Minibinder substitutions against Immunity protein 70

The target is Immunity protein 70, a bacterial protein, possibly represented here by a single domain.

Target sequence: MAVGLRTVPIFYMIGTGSFMHSFFSTIAYRLEDNKWGSKFPNLMNKLYNAEIETTESKWVLDELKVIKQELSKLTPDKVIWDIDDLTKLPPWGDNIAKTITNLSNYFVTSDGKQLLDIFENALQSSIDIKKPIKIQ

Starting binder sequence: MSKKQKKKYLRAARRYLKNNFPEEDRYLLYKFFDDGLREYLKGKSKTSLETIIKRFKKLRSNFSDDKKEPLDQLLDYLEFVIEEYKKQ

Backbone model:
């Protein structure tokens, strides 16, 4: 099932629910010491679970700046596919493009877009058009 | 609607096009969006909307099937911006 970011009427396609969950799993496990939402509550608790308003979109953008910087310090082997089952591995295993050098550029959609860029673009569109945003 | 807000709607349109279309298609689709909005602001009539939709259908017919959904969303977004202008 495909998911993305919707700020009605604009939709930014991302990928599978598992792919999306892996991004959140990696943040929670590696950046939040396995304490979901303890450091980035606007992304991890609000946007992950519900539609958020434009002021919250600004807060999520601020959190993503820190997340991107911290992910850039982690090698690709630190990815967490599913925080609910740490034995699960990404479907592609170790077969990753040579351009992927750390976790800030690890999450790439099937059509070659950086996931962090999609989040930033969708959140900025929510702010620009004055509409809430959700994962859908 | 202020000039500033109009620029933000156009900025979001460019961002959407960059995300969903290769560079060679972006100018044509942006021009469709910008011209459609400008035409509406001049006329604000049912005829103007019908003209925009006819132009869109012809434009749409030139794209492959995998681009039809993103194109439909571009029209939906144009209609959204038009409705926001009506609320002013």
């Amino acid at each position: 099932m495909a998911v993305g970011l919707r700020t009605v009427p604009i939709f930014y396609m991302i990928g599978t629910g598992s792919f999306m969950h892996s991004f959140f799993s990696t943040i929670a496990y590696r950046l939040e010491d396995n304490k979901w939402g303890s450091k980035f509550p606007n992304l991890m608790n609000k946007l992950y679970n519900a539609e958020i308003e434009t002021t919250e979109s600004k807060w999520v953008l601020d959190e993503l700046k820190v997340i991107k910087q911290e992910l850039s310090k982690l090698t690709p082997d630190k990815v967490i596919w599913d925080i609910d089952d740490l034995t699960k591995l990404p479907p592609w295993g170790d077969n990753i493009a040579k351009t992927i050098t750390n976790l800030s550029n690890y999450f790439v959609t099937s059509d070659g877009k950086q996931l962090l860029d999609i989040f930033e673009n969708a959140l900025q569109s929510s702010i620009d058009i004055k509409k809430p945003i959700k994962i859908q | 609607m202020s000039k500033k807000q109009k620029k933000k709607y156009l900025r979001a349109a460019r961002r959407y096009l960059k995300n969903n279309f290769p560079e060679e298609d972006r100018y044509l689709l942006y021009k469709f969006f910008d011209d459609g909005l400008r035409e509406y602001l001049k006329g604000k009539s049912k005829t103007s909307l019908e003209t925009i939709i006819k132009r869109f259908k012809k434009l749409r017919s030139n794209f492959s099937d995998d681009k039809k959904e993103p194109l439909d969303q571009l029209l939906d977004y144009l209609e959204f911006v038009i409705e926001e202008y009506k609320k002013q």

All structures here are models, and every verdict on binding is a prediction drawn from a computed interface score, with nothing measured.

Design 1. N19H, in the binder's first helix, is far superior to the starting design by the score. N19 lies against target Y12 and K113, and its backbone hydrogen-bonds to K113. H19 keeps all of this, reaches target I118 and adds a hydrogen bond to the backbone of target M13. The imidazole ring probably suits a site that offers both nonpolar surface and a polar backbone partner. This design becomes the incumbent.

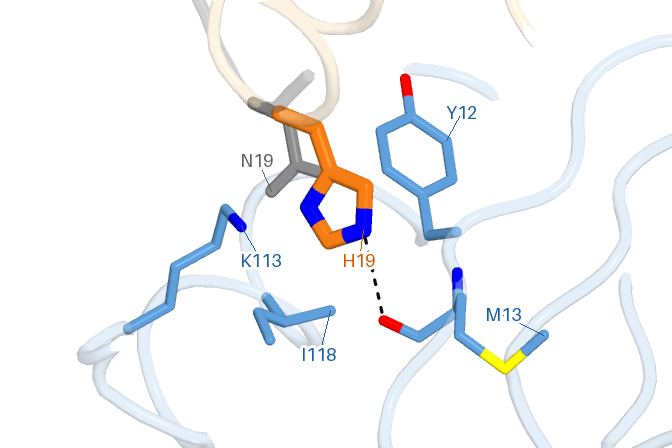
N19H beside target Y12, M13, K113 and I118, with the old side chain in gray, the new one in orange and target residues in blue. Here and below, any dashes link polar atoms that lie close in one sampled model; only those that persist from model to model count as bonds in the text.

Design 2. F80Y, in the fourth helix, scores about level with the incumbent. F80 packs against target P9, I129 and K131. Tyrosine keeps P9 and K131 but trades the I129 packing for a hydrogen bond to that residue's backbone, while binder A12 settles against target S125. The gains and the loss appear to cancel, and F80 stays.

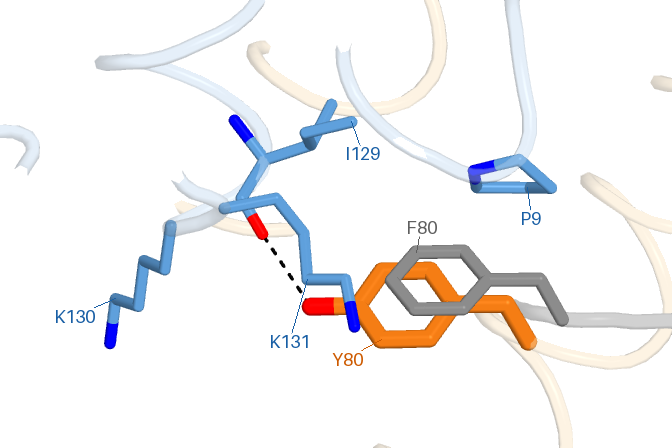
F80Y with target P9, I129, K130 and K131.

Design 3. With F80L, the design is inferior by the score. Leucine still meets target P9 and K131, but gives up I129 with no hydrogen bond in exchange. New contacts from binder A12 to target S125 and binder D76 to target P9 do not make up the difference. A broad aromatic ring seems to cover this surface better.

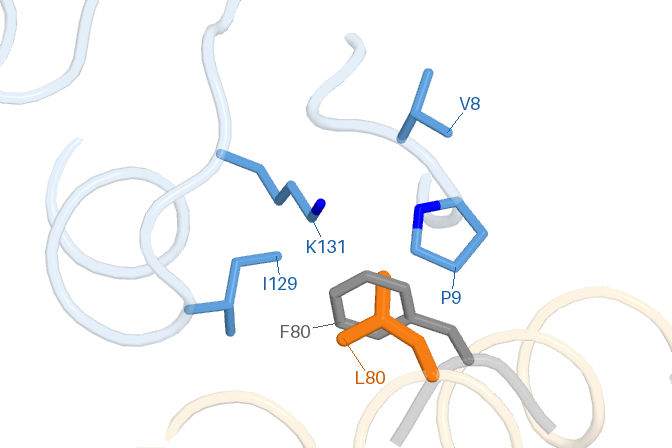
F80L with target V8, P9, I129 and K131.

Design 4. Y77M, also in the fourth helix, proves far inferior. Y77 spans a hydrophobic patch formed by target P9, I10 and I129, whereas methionine touches only the first two. Binder Y16 and F80 pick up target Y12 and V8, respectively, but binder Q5 and H19 lose their hydrogen bonds to the target. The flexible, unbranched chain may support the patch poorly enough to unsettle the first helix too.

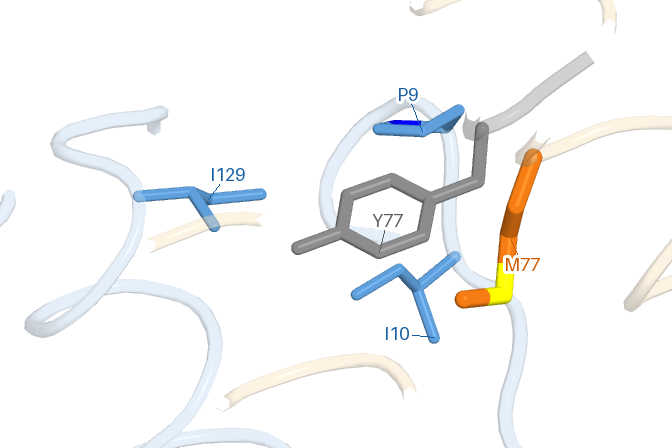
Y77M with target P9, I10 and I129.

Design 5. The score places Y9H, in the first helix, far below the incumbent. Both side chains rest on target I129, and the only contact lost is between binder F80 and that same isoleucine. A smaller, more polar ring is plausibly a poorer cover for a hydrophobic side chain, though the contacts hardly account for so large a drop.

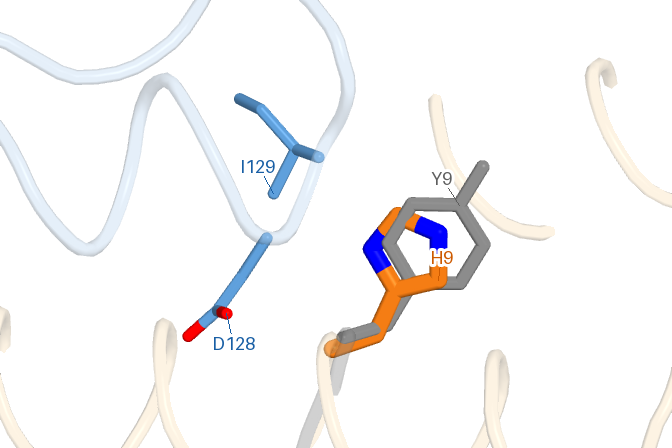
Y9H with target D128 and I129.

Design 6. N20V leaves the score essentially unchanged. N20, in the first helix, only grazes target F11, and valine makes no lasting contact with the target. There seems to be little to gain or lose with this exchange at the edge of the interface, and N20 is retained.

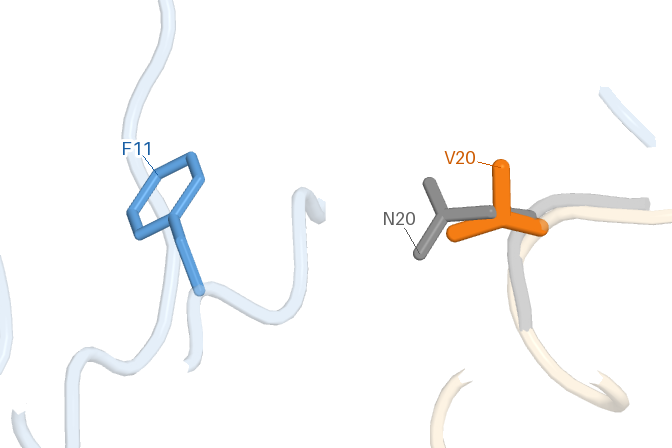
N20V with target F11.

Design 7. Y9W is inferior by the score. Tryptophan leans on target I129 just as tyrosine does, so the contacts leave the decline unexplained. With a smaller and a larger ring both falling short, the position may depend on tyrosine's particular shape.

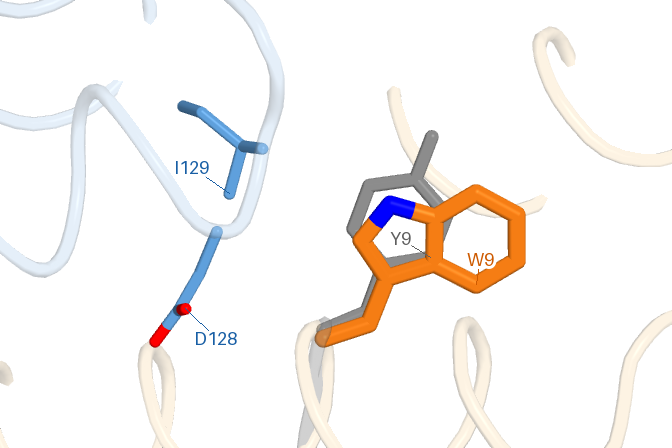
Y9W with target D128 and I129.

Design 8. A12P and R15T together, both in the first helix, are far inferior. The model no longer places the binder with confidence. In the incumbent, binder A12 sits just within reach of target I10, Y12, S125 and I129. Binder R15 lies along target N121 and Q124, hydrogen-bonds to S125 and forms a salt bridge with D128. Threonine lacks the length and charge for that role, and proline tends to disrupt a helix, so either substitution could be responsible.

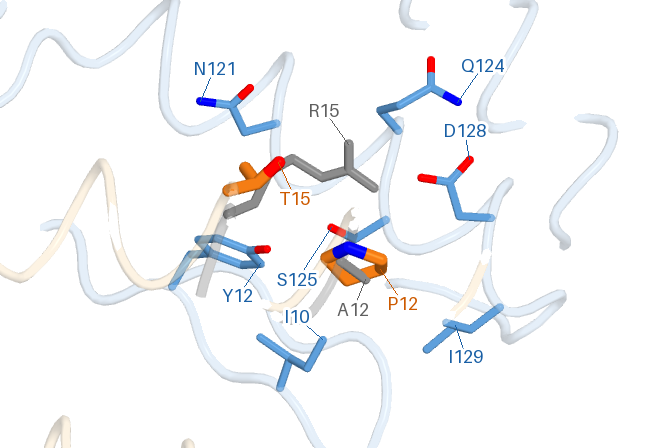
A12P and R15T with target I10, Y12, N121, Q124, S125, D128 and I129.

Design 9. Pairing K18L with F80N gives a far inferior score. No reliable binding arrangement emerges. K18, in the first helix, only brushes target K113, while F80 covers target P9, I129 and K131. Replacing that ring with a small polar amide is the likelier cause, given the result with leucine, but the two substitutions are not separated.

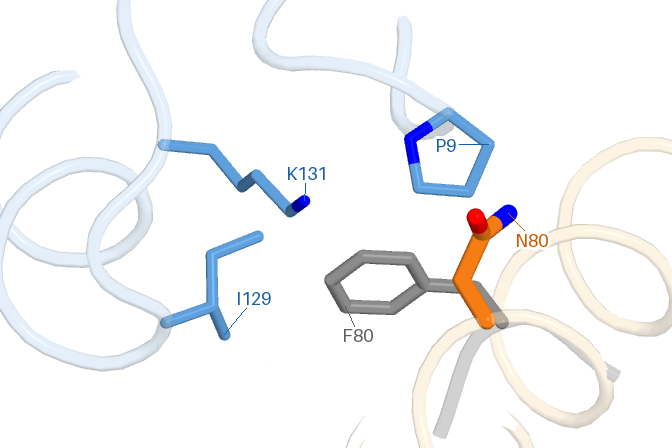
F80N with target P9, I129 and K131.

Design 10. Q5E, near the start of the first helix, comes out inferior. Q5 hydrogen-bonds to the backbone of target D128, while glutamate loses that bond and makes only glancing contact with target K130. An amide can donate a hydrogen bond to a backbone carbonyl and a carboxylate cannot, which probably explains the loss.

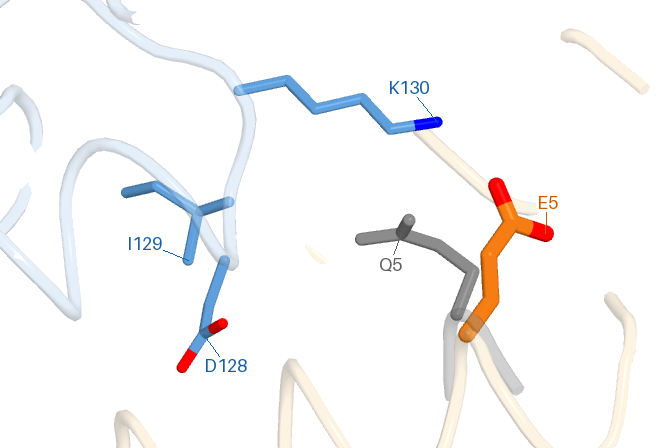
Q5E with target D128, I129 and K130.

Design 11. Y77G is far inferior by the score. The binder's position on the target becomes uncertain. Glycine leaves no side chain to cover target P9, I10 and I129, and it also favors a helix less than tyrosine does. Both effects could contribute.

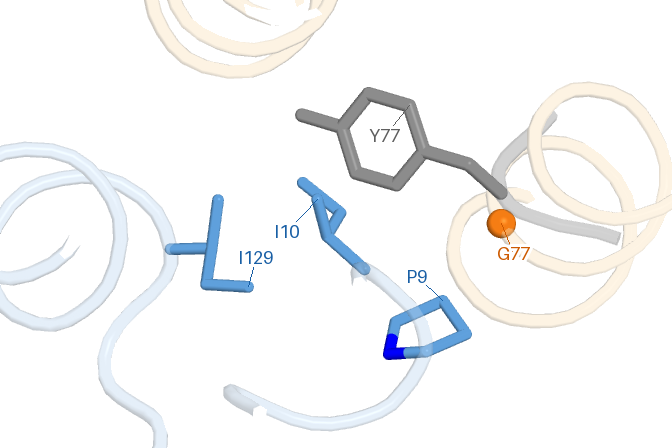
Y77G, laid onto the earlier design's pose, with target P9, I10 and I129.

Design 12. Y16F combined with Y77L is superior by the score. In the first helix, F16 packs against target I10 as Y16 does. L77 holds all of target P9, I10 and I129, which methionine does not manage. Binder D76 gains a contact with target P9, and binder F80 loses I129. Shedding two hydroxyls may suit this hydrophobic patch, and branched leucine shows that position 77 need not be aromatic, but neither substitution can be credited alone. The new incumbent carries F16, H19 and L77.

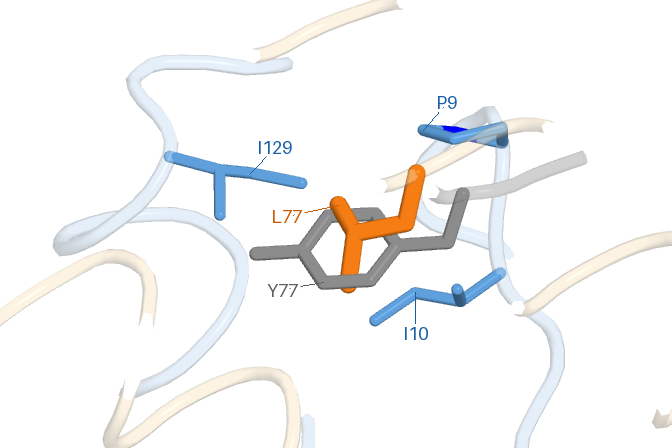
Y77L with target P9, I10 and I129.

Design 13. Reverting two positions, F16Y and H19N, makes the design far inferior to the incumbent. Y16 still meets target I10. N19 keeps target Y12 and the backbone hydrogen bond to K113, but loses the packing on K113 and I118 and the bond to M13. Binder L77 also slips off target I129, while binder R11 gains a salt bridge with target D128. Design 1 suggests that losing histidine matters most, although Y16 may share the cost.

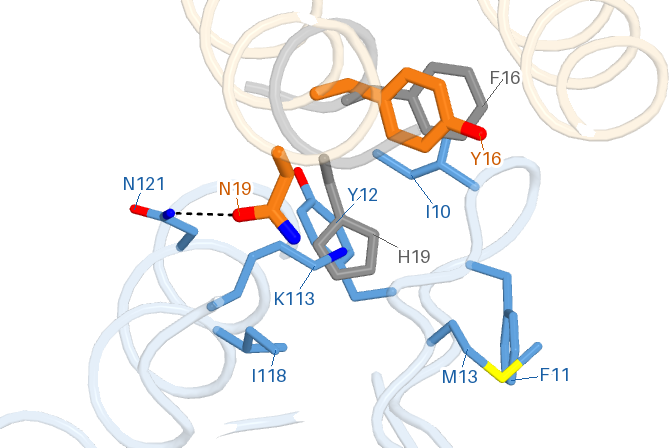
F16Y and H19N with target I10, F11, Y12, M13, K113, I118 and N121.

Design 14. By the score, Q5D with Y9I is far inferior. D5 exchanges the hydrogen bond to the backbone of target D128 for a salt bridge with target K130, and I9 remains against target I129. Binder A12 and F16 gain target S125 and Y12, respectively, but binder H19 loses its bond to target M13. The first helix may be sitting differently. Earlier substitutions at both positions score poorly, so either could contribute here.

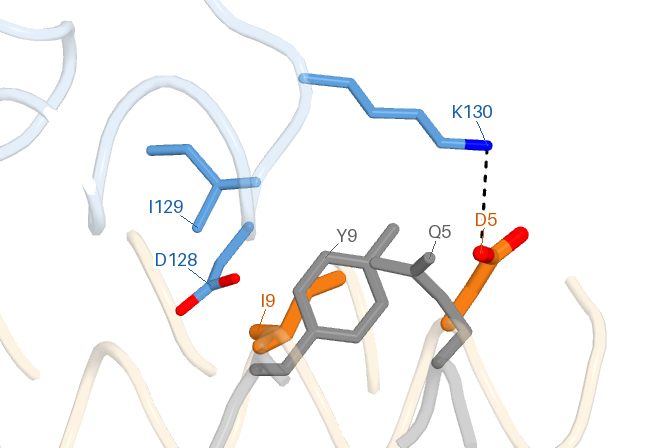
Q5D and Y9I with target D128, I129 and K130.

Design 15. K3E makes no appreciable difference to the score. Neither lysine nor glutamate at this early position in the first helix stays in contact with the target, which is probably why the charge reversal is tolerated. The incumbent keeps K3.

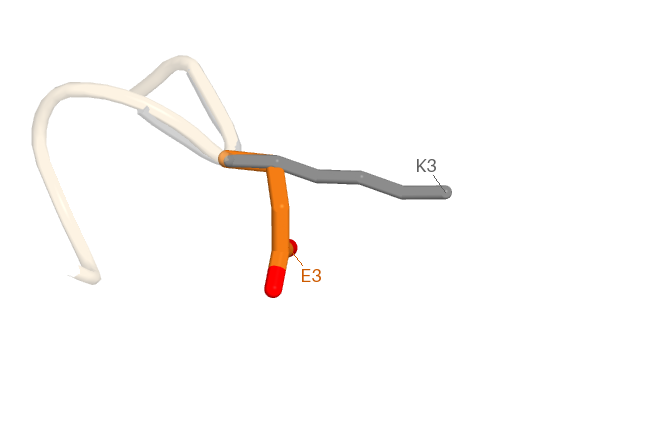
K3E, with no target residue close enough to be drawn.

Design 16. Q5E, now made on the incumbent from design 12, is again inferior. This time glutamate forms a salt bridge with target K130, at the cost of the hydrogen bond to the backbone of target D128. A charge pair with a flexible lysine appears to be worth less here than glutamine's backbone contact.

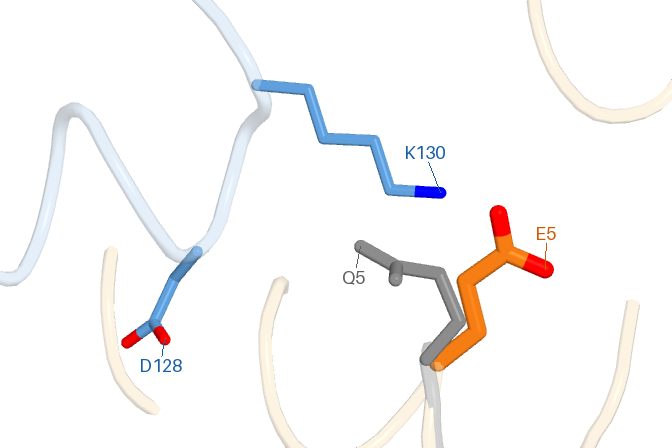
Q5E with target D128 and K130.

Design 17. Y30F with S61A is on a par with the incumbent. The positions lie in the second and third helices, and neither engages the target before or after substitution. Removing these two hydroxyls has no evident effect on predicted binding, and the pair is not carried forward.

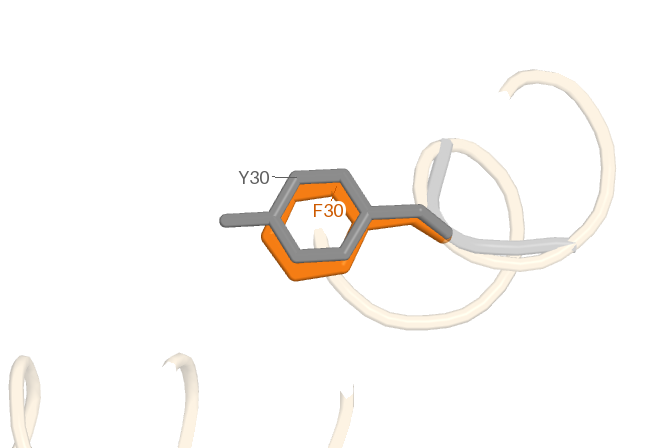
Y30F, with no target residue close enough to be drawn.

Design 18. Q73F, in the fourth helix, ranks as far inferior. The model finds no dependable placement for the binder. In the incumbent, Q73 packs against target I10 and hydrogen-bonds to the backbone of target F11, in a strand. A phenyl side chain cannot make that bond, and its bulk may keep the helix from approaching the strand.

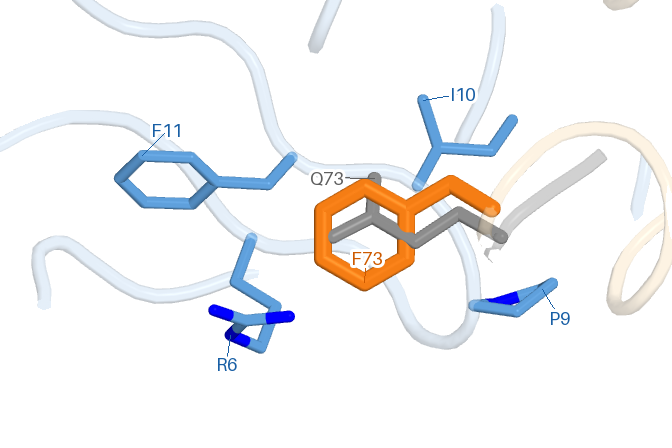
Q73F with target R6, P9, I10 and F11.

The best design overall is design 12, which carries Y16F, N19H and Y77L. It is far superior to the starting design by the score, and its interface is predicted with confidence.

Final binder sequence: MSKKQKKKYLRAARRFLKHNFPEEDRYLLYKFFDDGLREYLKGKSKTSLETIIKRFKKLRSNFSDDKKEPLDQLLDLLEFVIEEYKKQ

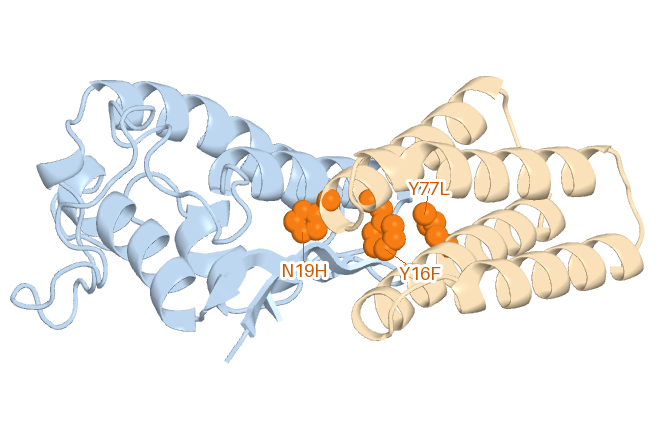
The whole final complex, with the target in pale blue, the binder in pale orange and the side chains that differ from the start as orange spheres.

The predictions favor a binder whose first and fourth helices cover the hydrophobic patch of target P9, I10 and I129. On the binder, phenylalanine at 16 and leucine at 77 serve well as a pair, tyrosine is the best residue tried at 9, and position 80 prefers an aromatic ring, phenylalanine or tyrosine, against target K131.

Around that patch, the models favor polar side chains that reach the target's backbone. Binder H19 gives the clearest gain, bonding to target M13 while packing against Y12, K113 and I118. Binder Q5 and Q73 bond to the backbones of target D128 and F11, respectively. Binder R15 is worth keeping for its links to target S125 and D128, though it is never changed alone.

The predictions argue against an acidic residue at binder position 5, methionine or glycine at 77, leucine at 80, phenylalanine at 73, and the combination of proline at 12 with threonine at 15. The substitutions tried at binder positions 3, 20, 30 and 61, which have little or no contact with the target, leave predicted binding about where it is.